Mutations in a minibinder against a DUF5680 domain-containing protein

The target was a DUF5680 domain-containing protein from a Candidatus Saccharibacteria bacterium.

Target sequence: MKVELNLEELRVFLNKADKPHADGTAKIVREPDGSSSISFADGNWKMHDNFFGGEPYGGRQVVYFKNQPVWLFVYYGQITDKSLDVHPIYNFLRKSLQQAPVNGFSRGPASYRDGSLEYRNQATGSLESFKGREVILSNDTQVYWAEYMGGLVDIHARGEY

Starting minibinder sequence: GREELEAELASLQEQLEEVIESFMELKEESGGDPPPYEAMHFNLRIEYLRREIERVKRELAQQ

All structures were computer models, and their effects on binding were predicted rather than measured.

1. E47Y, in the binder's second helix, was predicted to improve binding greatly. The glutamate had formed a salt bridge with target R94, whereas the tyrosine lay against target Q98. The binder also shifted, bringing E8, S11 and Q15 of its first helix onto the target loop at H21 and A22, although its E29 lost a salt bridge to target R30. The gain may owe much to this repositioning. The mutant became the parent sequence.

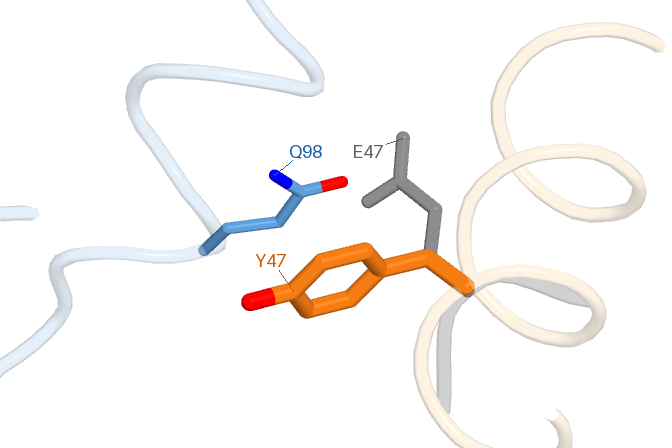
E47Y beside target Q98, with the old binder laid onto the new pose, the old side chain in gray, the new one in orange and the target residue in blue. Each close-up shows one of several predicted models, with close polar atoms joined by dashes; the discussion ignores those that don't recur across predictions.

2. Together, Y37A, E38Y and L49A in the second helix were predicted to be strongly deleterious. Binder Y37 had nestled among target F51, G54, Y57, Y75 and Y90, E38 had bonded to target R30 and S36, and L49 had touched target P20. The mutant could not be placed reliably. Emptying the aromatic pocket was a plausible cause, though not an isolated one.

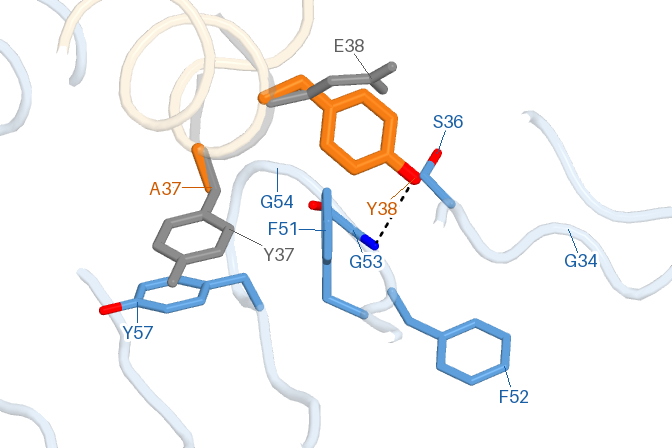
Y37A and E38Y with target S36, F51, G53, G54 and Y57.

3. L44A, also in the second helix, was predicted to impair binding. Leucine had reached target R94 and Q98, but alanine reached only R94. The binder shifted, gaining contacts with target R30 and F51 while E8, S11 and Q15 of its first helix lost theirs with target H21 and A22. The leucine's bulk probably helped set the binder's orientation.

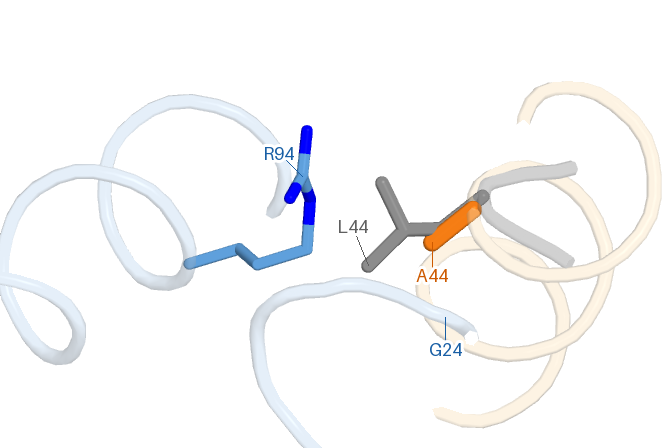
L44A with target G24 and R94, the old binder superimposed on the new pose.

4. The prediction for L44V was likewise deleterious. Valine touched target P20 and R94 but missed Q98, and the same first-helix interactions were lost. Since both shorter side chains fell behind, the position seemed to need leucine's reach as well as a nonpolar surface.

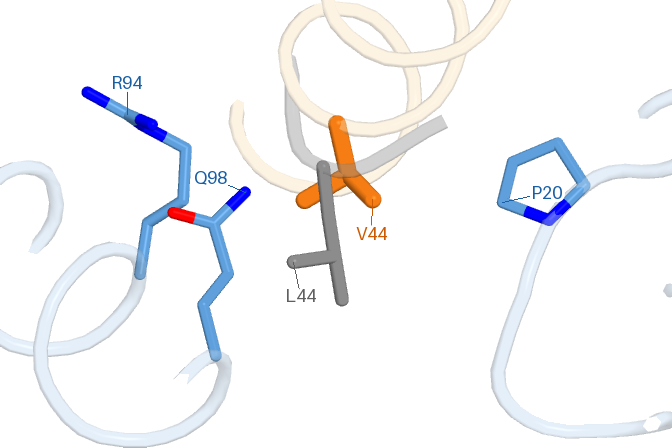
L44V with target P20, R94 and Q98.

5. E38F was predicted to weaken binding. Phenylalanine still lay against target R30 and S36, but could not make the glutamate's salt bridge to the former or hydrogen bond to the latter. This polar patch apparently preferred a hydrogen-bonding partner to a ring.

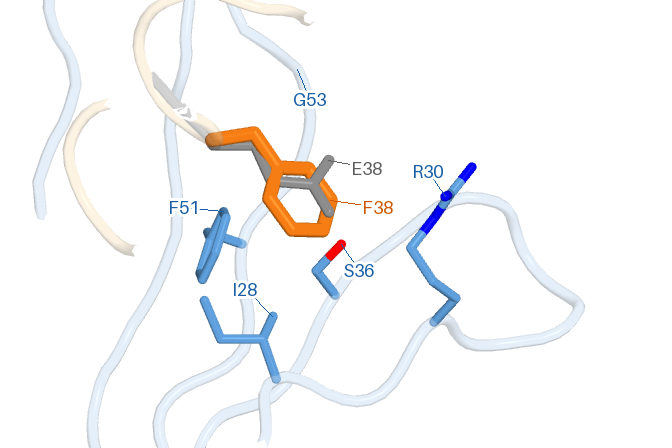
E38F with target R30, S36 and F51.

6. The second-helix pair H41R and F42W was predicted to be beneficial. Histidine had rested on target I38 and F51; the longer, positively charged arginine kept F51 and formed a salt bridge with target D49. Tryptophan retained the phenylalanine's contact with target I28 and added K27. Nearby, binder E38 gained a backbone hydrogen bond to target G53. Neither mutation could be credited alone, and both entered the parent sequence.

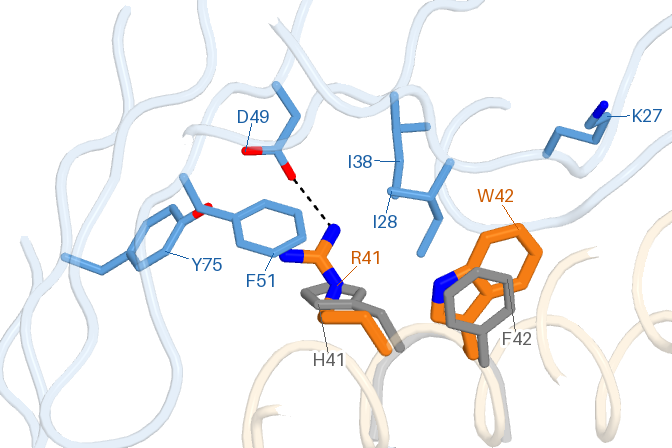
H41R and F42W with target K27, I28, D49 and F51.

7. In the first helix, Q15E was predicted to impair binding. Glutamine had hydrogen-bonded to the target backbone at H21, A22, G24 and A26, a stretch that glutamate only grazed. An amide can donate hydrogen bonds to backbone carbonyls and a carboxylate cannot, which probably explained the loss.

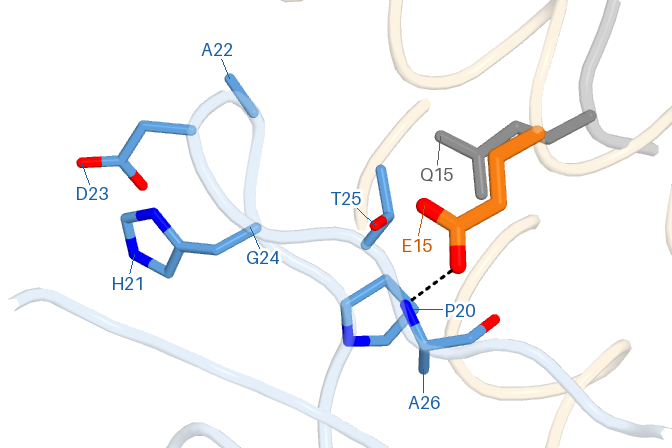
Q15E with the target segment from P20 to A26.

8. Combining Y37A, E38D and R45K was predicted to impair binding severely. No dependable model of the complex emerged. Besides removing the tyrosine ring and shortening the acid that had reached target R30, the trial replaced an arginine that had touched target P20, A26, I28 and I38. Y37A was shared with trial 2, making it the leading suspect.

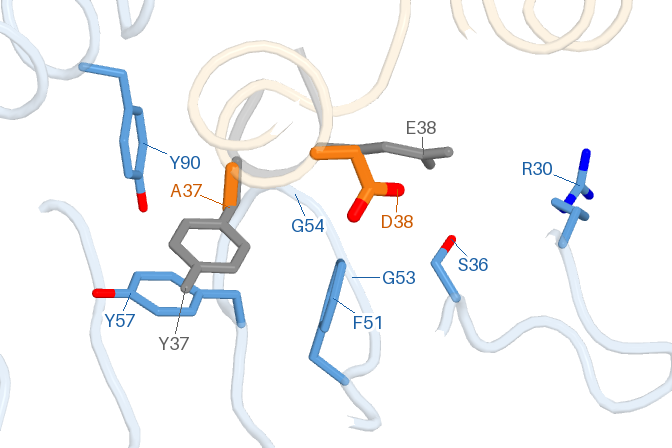
Y37A and E38D with target R30, S36, F51, Y57 and Y90.

9. On its own, Y37D was predicted to be strongly deleterious. Aspartate kept the backbone hydrogen bond to target G54 and a contact with Y57, but lost target F51, Y75 and Y90. This isolated the importance of the tyrosine side chain, presumably because a small, charged group neither filled nor suited the aromatic pocket.

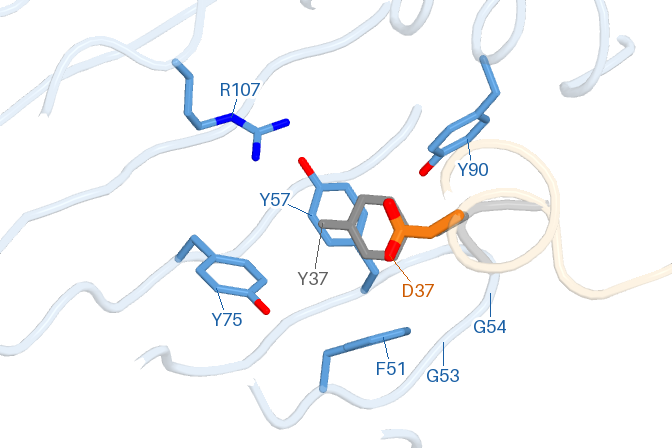
Y37D with target F51, G54, Y57, Y75 and Y90.

10. E8M with L12P, both in the first helix, was predicted to impair binding. Both positions still touched target A22, and binder E52 gained contacts with the same loop, so the contacts did not explain the result. Proline, which lacks a backbone amide hydrogen, may have strained the helix.

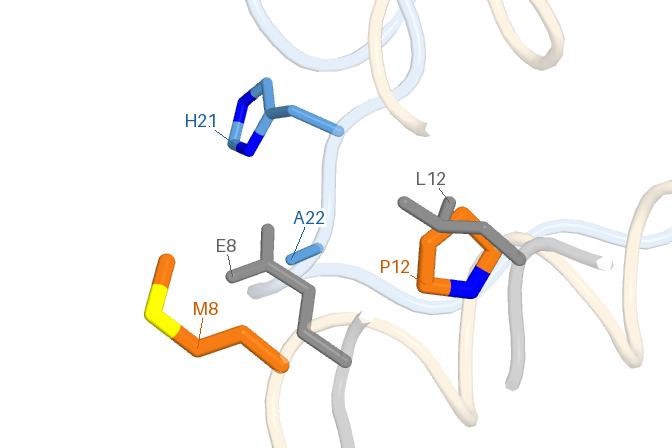
E8M and L12P with target H21 and A22.

11. P36A, E38Q and N43E, all in the second helix, were together predicted to improve binding. Alanine kept the proline's contact with target Y90 but gave up G54 and V86. Glutamine surrendered the salt bridge to target R30 and hydrogen-bonded to the target backbone at G34, S36 and G53, while binder E25 paired with R30. At position 43, where asparagine had merely brushed target R94, glutamate formed a salt bridge. Better-matched polar groups probably helped, though the contributions were not separated. All three mutations joined the parent sequence.

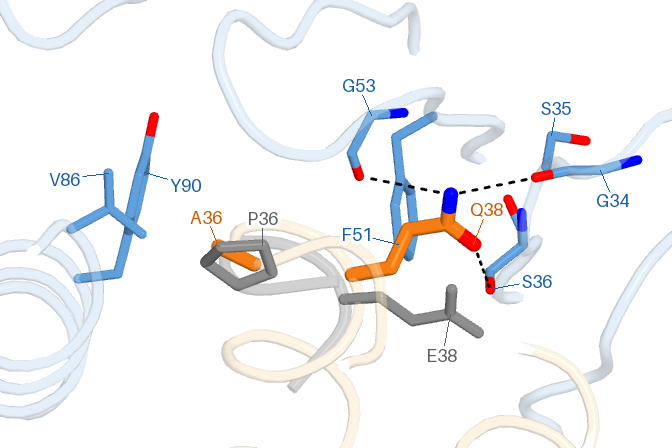
E38Q and P36A with target G34, S36, G53, V86 and Y90.

12. P35Y, in the loop between the binder's helices, was predicted to be highly deleterious. Proline had only skimmed target G53 and G54. Tyrosine reached target V86, but binder D33 lost its hydrogen bond to target H87, and binder Q38 lost contact with target G34 and S35. The proline may have mattered mainly by shaping the loop.

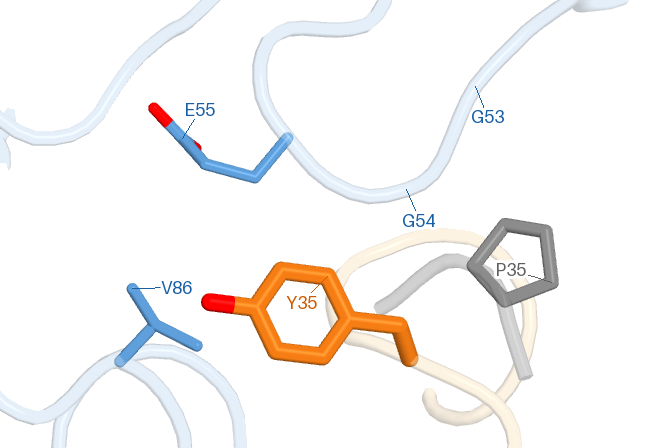
P35Y with target G53, G54 and V86.

13. Y48S, in the second helix, was predicted to be neutral. Serine touched target P20 as tyrosine had, and binder E52 also came against that proline, so the ring appeared dispensable. The parent sequence kept Y48.

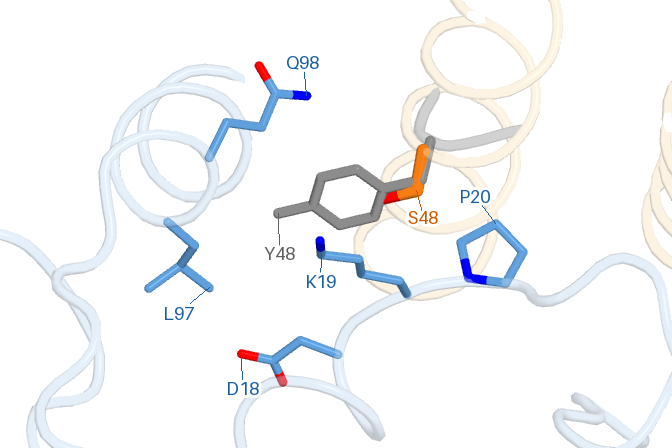
Y48S with target K19, P20 and Q98.

14. For E29Y, Y37W and Y47V together, binding was predicted to be greatly impaired. Tyrosine at position 29 lay against target R30 in place of a salt bridge, and binder E25 lost its bridge too. Tryptophan stayed in the aromatic pocket and reached target L93, but lacked the hydrogen bond that Y37 had made to target R107. Valine at position 47 scarcely reached target Q98. Any of these losses could have contributed.

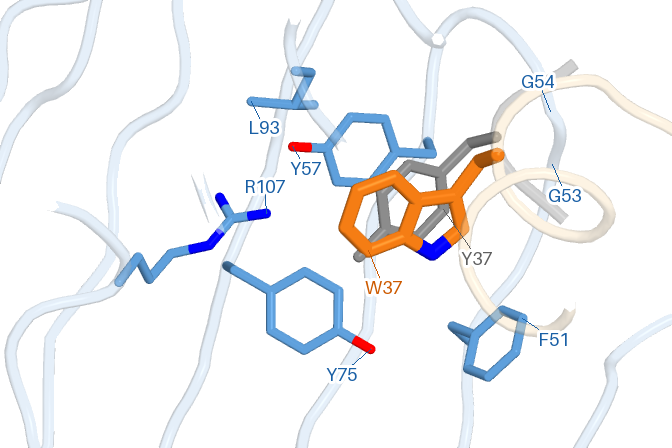
Y37W with target F51, Y57, Y75, L93 and R107.

15. W42E with Y48H was predicted to leave binding essentially unchanged. In the parent sequence, W42 had covered target I28, V29 and R30 and hydrogen-bonded to target S36; glutamate kept only I28. Histidine preserved the contact with target P20. New first-helix contacts with target H21, G24 and T25 may have offset the losses. Neither mutation was retained.

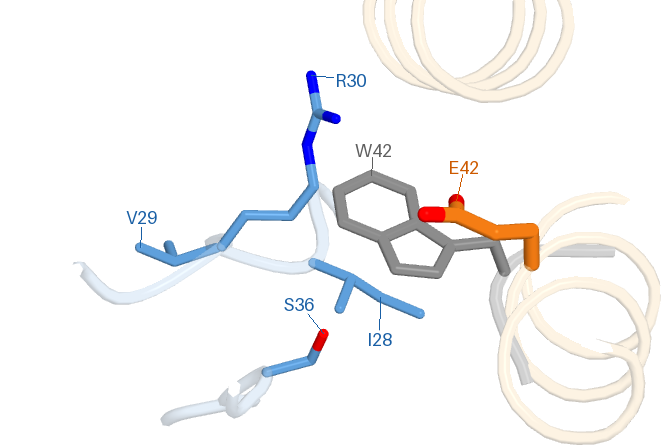
W42E with target I28, V29, R30 and S36.

16. V19A and Y47D were jointly predicted to be deleterious. In the first helix, alanine lost the valine's contact with target I28. Aspartate replaced the tyrosine's packing against target Q98 with a hydrogen bond, and formed a salt bridge with target R94. These polar bonds apparently did not repay the lost packing, though either mutation could have been responsible.

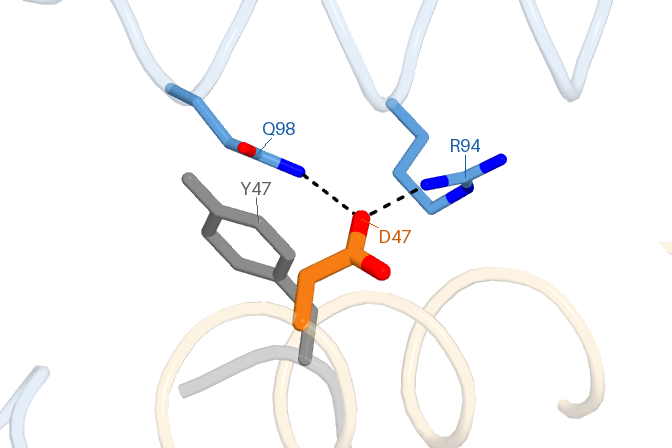
Y47D with target R94 and Q98.

17. D33N in the loop, with R51Q in the second helix, was predicted to be neutral. Asparagine kept the hydrogen bond to target H87, suggesting that no charge was needed there. Glutamine lost only the arginine's marginal contact with target K19. The parent sequence stayed as it was.

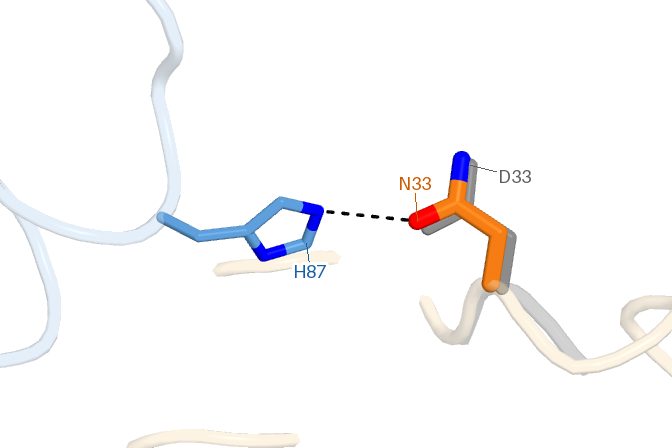
D33N with target H87.

The best design was the one from trial 11, carrying P36A, E38Q, H41R, F42W, N43E and E47Y. It was predicted to bind far better than the starting minibinder, with a confidently modelled interface.

Final sequence: GREELEAELASLQEQLEEVIESFMELKEESGGDPPAYQAMRWELRIYYLRREIERVKRELAQQ

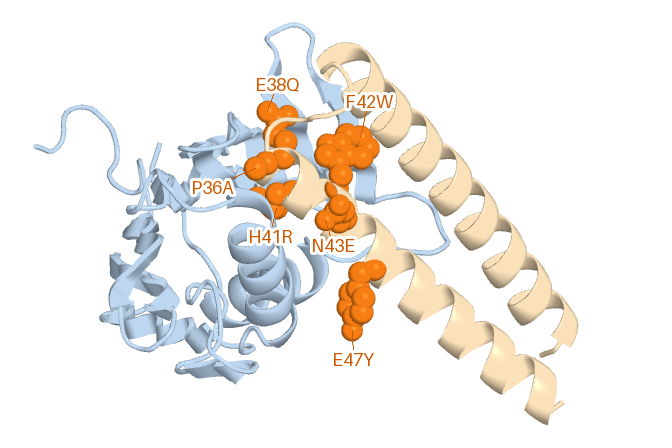
The whole final complex, with the target in pale blue, the binder in pale orange and the side chains that differ from the start as orange spheres.

The predictions favored a binder anchored by its second helix, with tyrosine at position 37 among target F51, Y57, Y75 and Y90 and hydrogen-bonded to target R107. Single mutations also supported leucine at binder position 44 and tyrosine at 47, against the target helix bearing R94 and Q98, and a polar side chain at 38, facing target S36. Binder Q38, R41 opposite target D49, and E43 opposite target R94 were favored in combinations, so their individual worth remained uncertain. Outside that helix, the predictions favored an amide at binder position 15 for the target backbone near H21, and proline at 35 in the loop. The best design also presented acids at 25 and 29 to target R30, and valine at 19 to target I28.

Binder positions 33, 42, 48 and 51 appeared tolerant of the later substitutions tried. The predictions argued against a small or charged residue at 37, a shorter side chain at 44, an aromatic ring at 35 or 38, an acid at 15 or 47 and, less certainly, proline within the first helix.